# Swapping residues in a nanobody against a peptidase S24/S26A/S26B/S26C domain-containing protein

Target, from Hyphomicrobiales: MPKGLNKQRMYSPDPPDPRFPGPAQFDLIVEGSSLDKFAREGARLRCIDVDLNNAEILNGDVVVIERCKGGEIELLGKRALRQGEALELWSESTNDFWREPVIRYDRLESRREDLRIIAKILYAY

Starting nanobody, numbered sequentially along the chain: QVKLQQSGGGLVQPGGSLRLSCAASESLRGFSGVGWYRQAPGNQRELVATINRLGFTYYADSVKGRFTISRDNAKNTVYLQMNNLEPGDTAVYYCNLRRGGVFGPPEDYWGQGTQVTVSS

Predicted structure:
Amino acid sequence: MPKGLNKQRMYSPDPPDPRFPGPAQFDLIVEGSSLDKFAREGARLRCIDVDLNNAEILNGDVVVIERCKGGEIELLGKRALRQGEALELWSESTNDFWREPVIRYDRLESRREDLRIIAKILYAY
Amino acid sequence: QVKLQQSGGGLVQPGGSLRLSCAASESLRGFSGVGWYRQAPGNQRELVATINRLGFTYYADSVKGRFTISRDNAKNTVYLQMNNLEPGDTAVYYCNLRRGGVFGPPEDYWGQGTQVTVSS
């Protein structure tokens, strides 16, 4: 089964990005092709937790979403596009396996326990 | 409106241990910004530890290796295990839950505070 981002491979930034508080920063590793329009497999993603940093999501930002299916946590990278008062979350993959309907994420959707934006991806390296 | 009830503080000798608890009136699953802060008299409140929704932890340098933060989502409770306590750990400890930031101003909720005193 193709994999998204792997929460078992979270790392402390070294060095931390000085623009952001240390508690909010962490790195993830890209696994597979789920985000290959943004970063290739094995790339390190500098992430900023949206709650700990109070991060605003701007049009065109790439975000990490947490999706729960049957008690399992899945992390996915998505391109966030602003559409009025909501965000549309688009796949950033050339692999048809990851082609799925655009996810609408608004104030109601942000209260779901099975889907949540948890971080903003600042860059890949 | 989230309410936080703290417990577990007290007086302890240097080298001793304490476990602080912070029970929330709502599900912790809605919060990434979960942490403990402390404030000694005459000082500003300082960060001690945080744990995010994914379980990634951050500790202040002064407590790293001695303190452990954890969350029990089933019990809606956050813990701080404090080992090898030093007089410099004397402070009022506060738990904090934080959420929001995507669609509005962030929400901050604070516990009532628990005194920890480390003294011979």
């Amino acid at each position: 089964m193709p994999k998204g981002l792997n929460k078992q491979r979270m790392y402390s930034p070294d060095p931390p990005d000085p623009r952001f508080p240390g508690p909010a920063q962490f790195d993830l590793i890209v696994e597979g092709s789920s985000l290959d329009k943004f970063a290739r497999e094995g790339a390190r993603l500098r992430c900023i937790d949206v709650d700990l940093n109070n991060a605003e999501i701007l049009n065109g930002d790439v975000v990490v979403i947490e999706r729960c299916k049957g008690g399992e946590i899945e992390l996915l990278g998505k391109r966030a596009l602003r559409q009025g008062e909501a965000l549309e979350l688009w796949s950033e993959s050339t692999n048809d396996f990851w082609r799925e309907p655009v996810i609408r994420y608004d104030r109601l959707e942000s209260r779901r326990e099975d889907l949540r934006i948890i971080a903003k991806i600042l860059y890949a390296y | 409106q989230v309410k936080l009830q703290q417990s577990g503080g007290g007086l302890v000798q240097p080298g001793g241990s304490l476990r602080l608890s912070c029970a929330a009136s709502e599900s912790l699953r809605g919060f990434s910004g979960v942490g403990w802060y402390r404030q000694a008299p005459g000082n500003q409140r300082e960060l001690v530890a945080t744990i995010n929704r994914l379980g990634f932890t951050y500790y202040a340098d002064s407590v790293k290796g001695r303190f452990t933060i954890s969350r029990d989502n089933a019990k809606n409770t956050v813990y701080l295990q404090m080992n090898n306590l030093e007089p410099g750990d004397t402070a009022v400890y506060y738990c904090n839950l934080r959420r929001g930031g995507v669609f509005g101003p962030p929400e901050d909720y604070w516990g009532q505070g628990t005194q920890v005193t480390v003294s011979s």

All structures here were modeled, so every effect on binding is a prediction rather than a measurement.

## Aspartate in place of both Gly30 and Arg53

These swaps in the nanobody's CDR1 and CDR2 made a far poorer predicted binder than the starting design, which remained the baseline. Gly30 had only grazed target Arg116, while Arg53 had formed a salt bridge with target Glu66. The candidate could not be placed reliably, but reversing the charge beside Glu66 plausibly replaced attraction with repulsion.

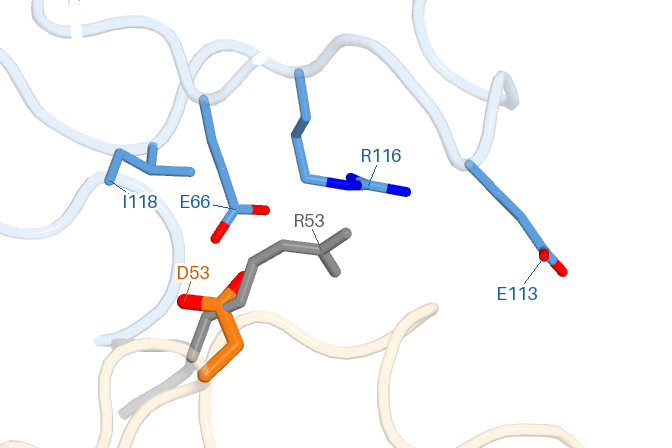
Aspartate in place of Arg53, overlaid on the earlier pose near target Glu66 and Arg116, with the old side chain gray, the new one orange and target residues blue. Dashes in these pictures mark polar contacts in a single prediction; a bond that most other predictions lack is treated as absent in the text.

## Leucine in place of Ser32, valine in place of Tyr58

Computed binding went down sharply with this CDR1 and CDR2 pair. Ser32 had hydrogen-bonded to Asp51 on a target helix, and Tyr58 had rested against target Gly22 and Pro23. No dependable pose emerged. Leucine may have crowded the aspartate, or valine may have been too short to replace the ring.

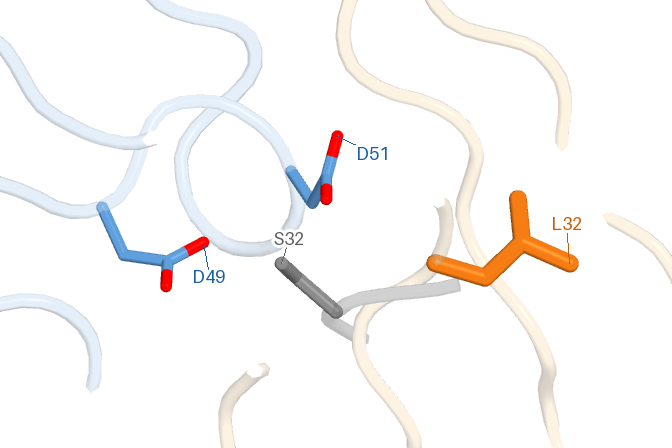
Leucine in place of Ser32, beside target Asp49 and Asp51.

## Aspartate in place of Phe56, asparagine in place of Phe103 and Pro106

This candidate ranked far worse, and its position on the target was uncertain. In CDR2, Phe56 had touched target Met10, Tyr11, Ser12 and Phe26. In CDR3, Phe103 had lain against a patch including target Leu87 and Tyr105, and Pro106 against target Asn54. Small polar groups probably could not replace so much nonpolar surface.

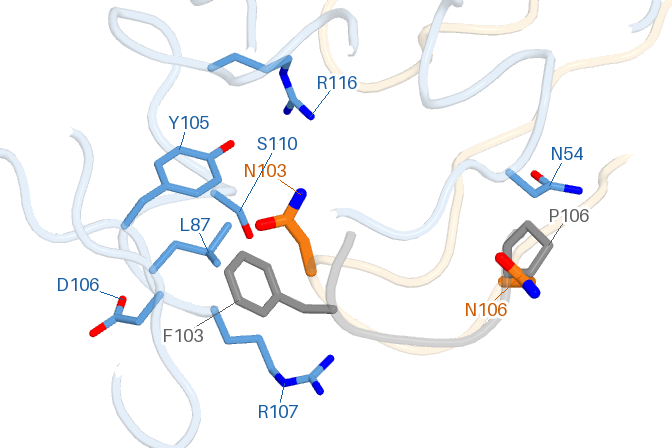
Asparagine in place of Phe103 and Pro106, overlaid on the earlier pose near target Asn54, Leu87 and Tyr105.

## Glutamate in place of Leu54

Predicted affinity fell steeply with this single CDR2 swap. Leu54 had nestled among target Met10, Phe26, Leu75 and Ile118. The candidate gave no trustworthy pose, most likely because burying a carboxylate among hydrophobic residues strips away its water without offering polar partners.

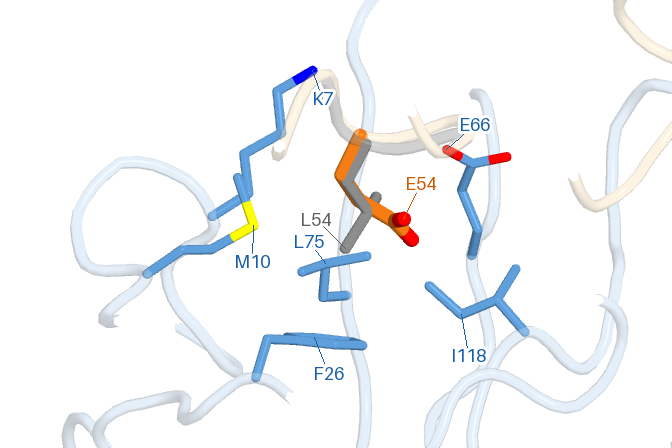
Glutamate in place of Leu54, overlaid on the earlier pose among target Met10, Phe26, Leu75 and Ile118.

## Aspartate in place of Arg53, leucine in place of Tyr58

With these CDR2 swaps, the nanobody was predicted to bind far more weakly and had no well-defined placement. Aspartate again removed the positive partner of target Glu66, making it a suspect, although losing the Tyr58 ring beside target Pro23 could also have contributed.

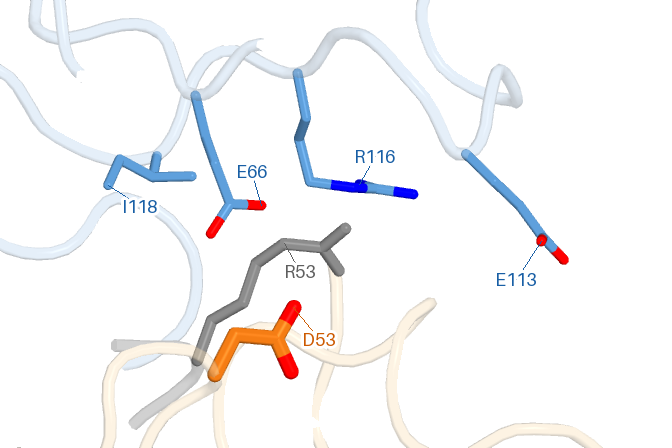
Aspartate in place of Arg53, overlaid on the earlier pose near target Glu66, Glu113 and Arg116.

## Phenylalanine in place of Leu54, alanine in place of Arg98, arginine in place of Gly104

The candidate ranked worse, so the starting design stayed the baseline. Phe54 kept target Met10, Leu75 and Ile118 within reach but traded target Phe26 for Glu66, against which the nanobody's Arg53 no longer packed. Both CDR3 positions touched the target only lightly before and after. The ring may have fitted the hydrophobic pocket less well than leucine, though it was not tested alone.

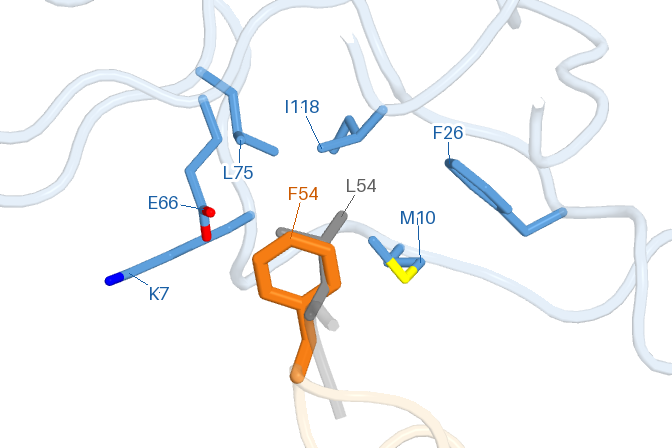
Phenylalanine in place of Leu54, among target Met10, Phe26, Glu66, Leu75 and Ile118.

## Glycine in place of Ser32

Computed binding went up with this CDR1 swap, and the candidate became the baseline. Glycine gave up serine's side-chain hydrogen bond and packing with target Asp51 but kept the backbone hydrogen bond. Lost contacts do not explain a gain. Perhaps the spot favored minimal bulk or a more flexible backbone, which would also fit the earlier leucine result.

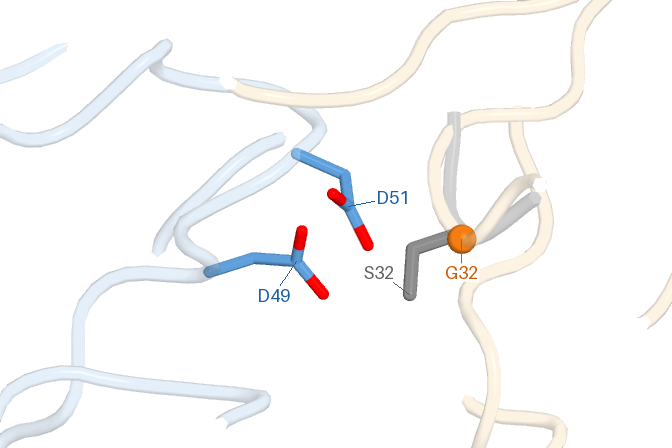
Glycine in place of Ser32, beside target Asp49 and Asp51.

## Valine in place of Thr50, isoleucine in place of Val102

Predicted affinity was essentially unchanged, and neither swap was kept. In CDR2, valine leaned on target Leu52 as the similarly shaped threonine had. In CDR3, isoleucine still met target Ile57 but exchanged target Val50 for Ile117, apparently an even trade within a hydrophobic patch.

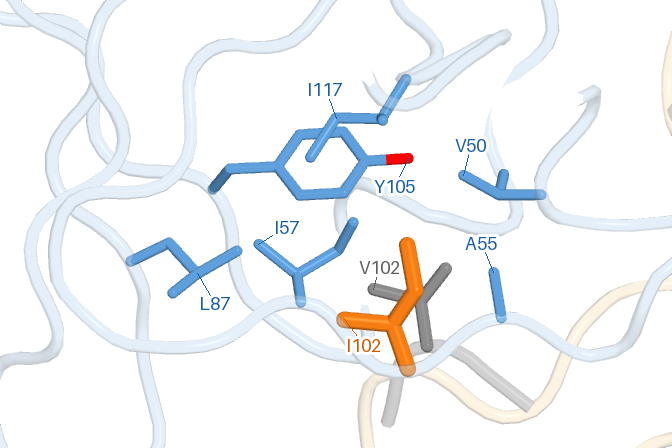
Isoleucine in place of Val102, near target Val50, Ile57 and Ile117.

## Asparagine in place of Arg53, tryptophan in place of Arg98, phenylalanine in place of Pro106

The result was a much poorer predicted binder with no reliable pose. Asparagine could not preserve the salt bridge from CDR2 to target Glu66. In CDR3, Arg98 had lain against target Asp51 and Pro106 against target Asn54, where large rings may have been hard to accommodate.

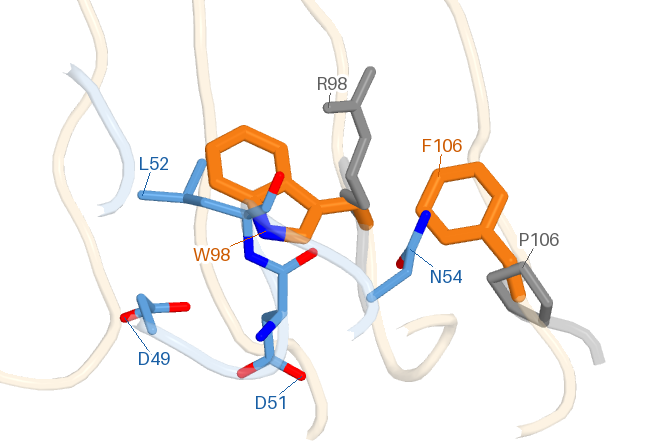
Tryptophan in place of Arg98 and phenylalanine in place of Pro106, overlaid on the earlier pose near target Asp51, Leu52 and Asn54.

## Alanine in place of Arg99, methionine in place of Pro105

This CDR3 candidate was predicted to bind more tightly, and both swaps joined Gly32 in the baseline. Arg99 had only brushed target Asp51, Asn54 and Arg116, and alanine just skimmed Asp51. Met105 lay against target Arg107, whereas proline had made no lasting contact.

The nanobody's Phe103 lost its backbone hydrogen bond to target Arg107, but new ones linked its Gly101 to target Asp51 and the main chain of Glu56, and its Val102 to the main chain of target Ile57. Removing a rigid proline or a bulky charge may have let the loop settle closer.

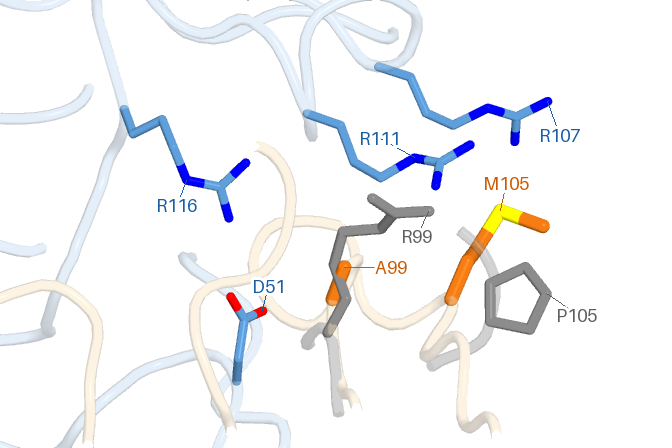
Alanine in place of Arg99 and methionine in place of Pro105, near target Asp51, Arg107 and Arg116.

## Glutamine in place of Phe31, asparagine in place of Tyr58, methionine in place of Val102

Predicted affinity fell with these swaps, one in each CDR. Gln31 lost phenylalanine's contact with target Arg111, and Asn58 kept target Pro23 but lost Gly22. Met102 held its main-chain bond to target Ile57 but no longer packed against it. The nanobody's Gly32 also lost its bond to target Asp51, so several small losses may have added up.

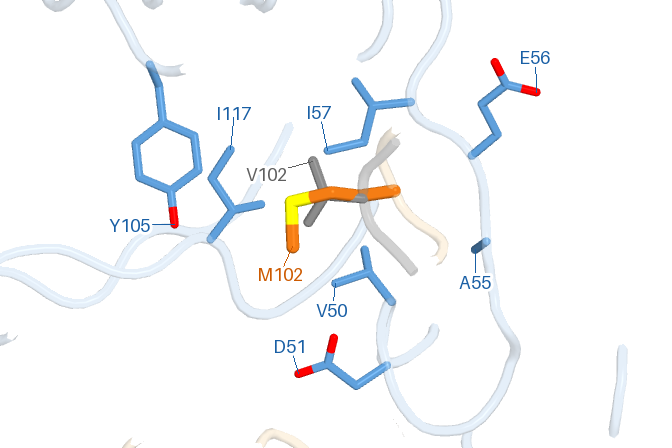
Methionine in place of Val102, near target Val50, Ile57 and Ile117.

## Valine in place of Ala99

The candidate ranked about level with the baseline, so alanine stayed. Valine reached from CDR3 to target Arg111, and the nanobody's Arg29 gained a hydrogen bond to the backbone of target Glu113. The added contacts brought no clear predicted benefit, suggesting that either small side chain suited this position.

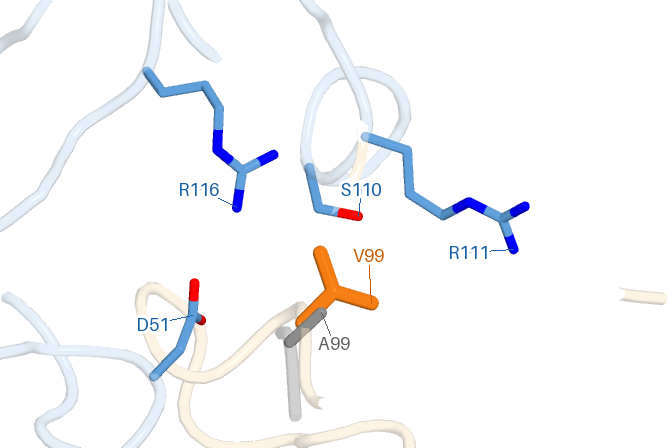
Valine in place of Ala99, near target Asp51 and Arg111.

## Alanine in place of Val34, aspartate in place of Gly55, serine in place of Pro106

Predicted affinity rose, and all three swaps entered the baseline. In CDR2, Gly55 had scarcely reached target Met10, whereas aspartate formed a salt bridge with Lys7 on a target loop. CDR1 position 34 grazed target Leu52 either way, and Ser106 in CDR3 made lighter contact with target Asn54 than proline had.

Elsewhere, the nanobody's Gly30 gained a backbone hydrogen bond to target Arg111 and its Asn52 packed against target Asp49, while contacts with target Tyr11 and Gly22 disappeared. The new charge pair was an appealing explanation, but no candidate isolated it.

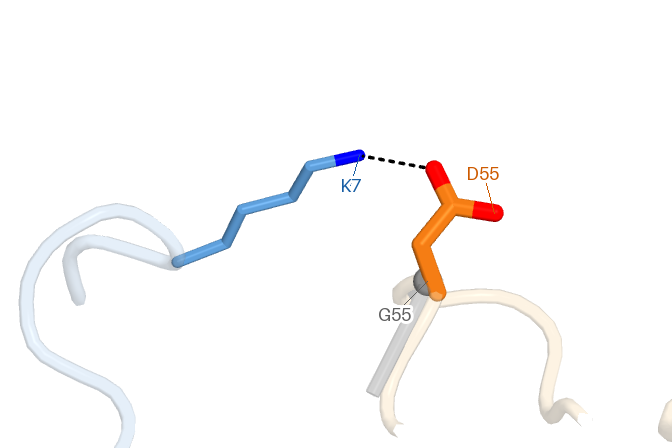
Aspartate in place of Gly55, beside target Lys7.

## Glutamate in place of Leu54, tryptophan in place of Phe56

Computed binding dropped a long way with these CDR2 swaps, and the pose shifted. Glu54 abandoned leucine's hydrophobic contacts for salt bridges with target Arg9 and Arg116, while sitting near the like-charged target Glu66. Trp56 kept target Met10 and Phe26 and gained Leu52, but lost Ser12, Ala24 and Gln25. As glutamate alone had also ranked far worse, the bridges seemed poor compensation for leaving the pocket.

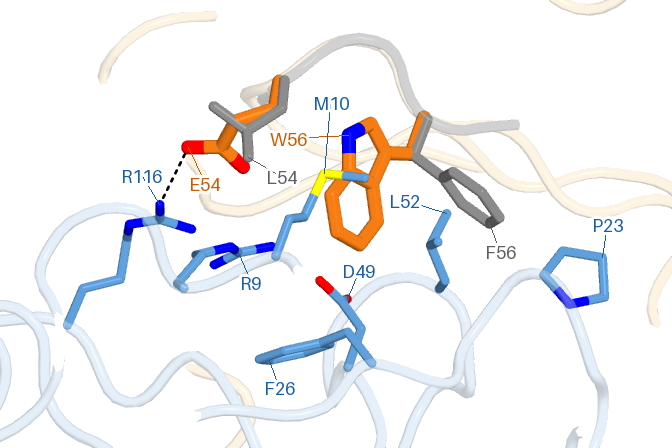
Glutamate in place of Leu54 and tryptophan in place of Phe56, with the old binder overlaid on the new pose, near target Arg9, Met10, Phe26 and Arg116.

## Leucine in place of Asn52, tyrosine in place of Arg53 and Glu107

This candidate was predicted to bind much more weakly. In CDR2, Leu52 touched target Phe26 and Leu52 but gave up asparagine's hydrogen bond to target Asp49. Tyr53 offered target Glu66 a hydrogen bond instead of a salt bridge, although the nanobody's Arg29 now paired with that glutamate. In CDR3, Tyr107 lost the bond to target Ser110. The nanobody's Gly30 also released target Arg111 and Arg116, suggesting a wider disruption of polar contacts.

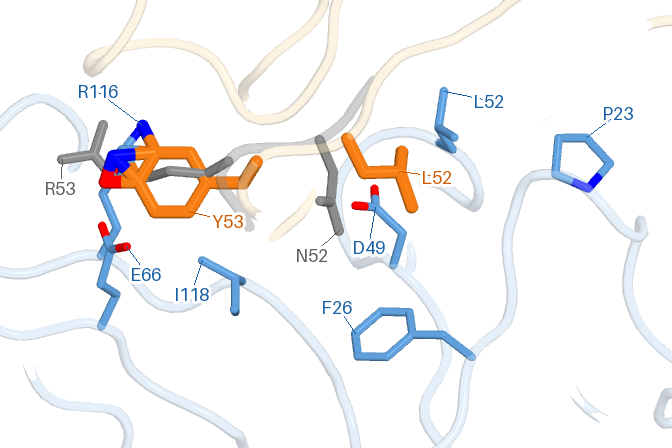
Leucine in place of Asn52 and tyrosine in place of Arg53, near target Phe26, Asp49, Glu66 and Arg116.

## Glycine in place of Ser27, leucine in place of Phe103, arginine in place of Gly104

Together these swaps ranked far worse. In CDR3, Leu103 retained only target Leu87, losing the ring's contacts with target Tyr105, Asp106 and Arg107. Arg104 and CDR1's Gly27 found no steady partners at previously marginal positions, and the nanobody's Glu26 lost its salt bridge to target Arg111. Losing the broad aromatic surface was a plausible cause, though Arg104 had also appeared in an earlier, poorer predicted binder.

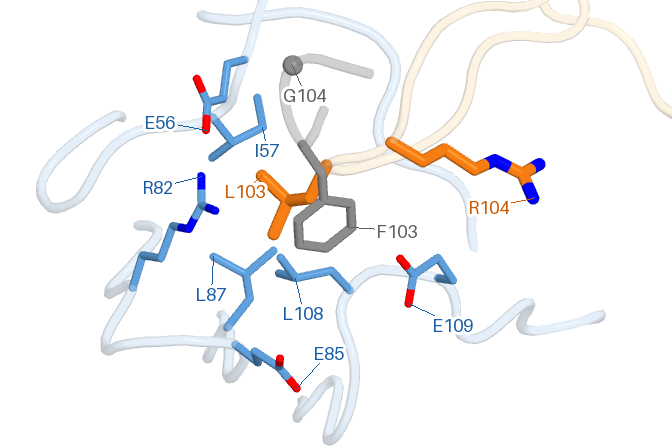
Leucine in place of Phe103 and arginine in place of Gly104, near target Glu56, Arg82 and Leu87.

## Serine in place of Gly30

Computed binding held roughly steady with this CDR1 swap, and glycine was retained. Serine kept the backbone hydrogen bond to target Arg116 and lost the one to target Arg111, instead resting against Arg111 and Glu113. The changes appeared to cancel.

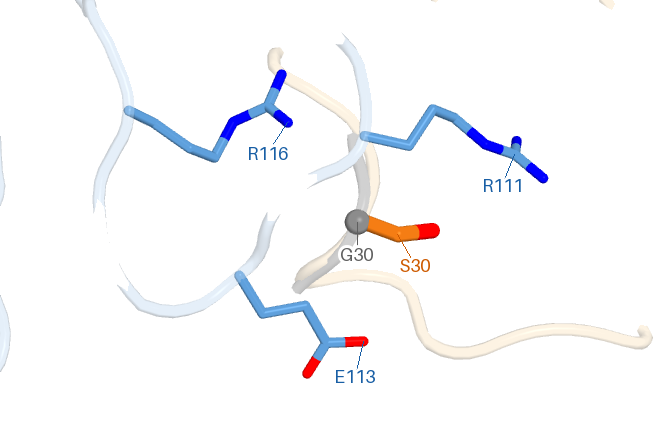
Serine in place of Gly30, near target Arg111, Glu113 and Arg116.

## What the predictions favored for this target

The best design carried glycine in place of Ser32, alanine in place of Val34 and Arg99, aspartate in place of Gly55, methionine in place of Pro105 and serine in place of Pro106. It was predicted to bind far more tightly than the start, with a confidently modeled interface.

Final nanobody: QVKLQQSGGGLVQPGGSLRLSCAASESLRGFGGAGWYRQAPGNQRELVATINRLDFTYYADSVKGRFTISRDNAKNTVYLQMNNLEPGDTAVYYCNLRAGGVFGMSEDYWGQGTQVTVSS

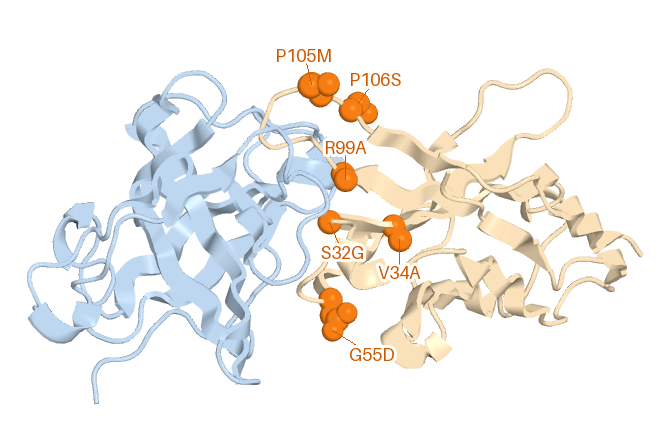
The final complex, with the target pale blue, the nanobody pale orange and side chains that differ from the start as orange spheres.

The predictions favored hydrophobic anchors on the nanobody: Leu54 in the target's Met10, Phe26, Leu75 and Ile118 pocket, Phe56 beside it, valine or isoleucine at 102 against target Ile57, and Phe103 across target Leu87 and Tyr105. Around them, the best design paired Arg53 with target Glu66, Asp55 with target Lys7 and Asn52 with target Asp49, and rested Tyr58 on target Pro23.

They also favored small residues at nanobody positions 30, 32 and 99, with the backbones of Gly32, Gly100 and Gly101 bonding to target Asp51, and a CDR3 with Met105 and Ser106 instead of prolines. The clearest thing to avoid was a negative charge at position 54. Replacing Arg53, Phe56, Tyr58 or Phe103, or adding arginine at 104, also accompanied weaker predicted binding every time, though always alongside other swaps.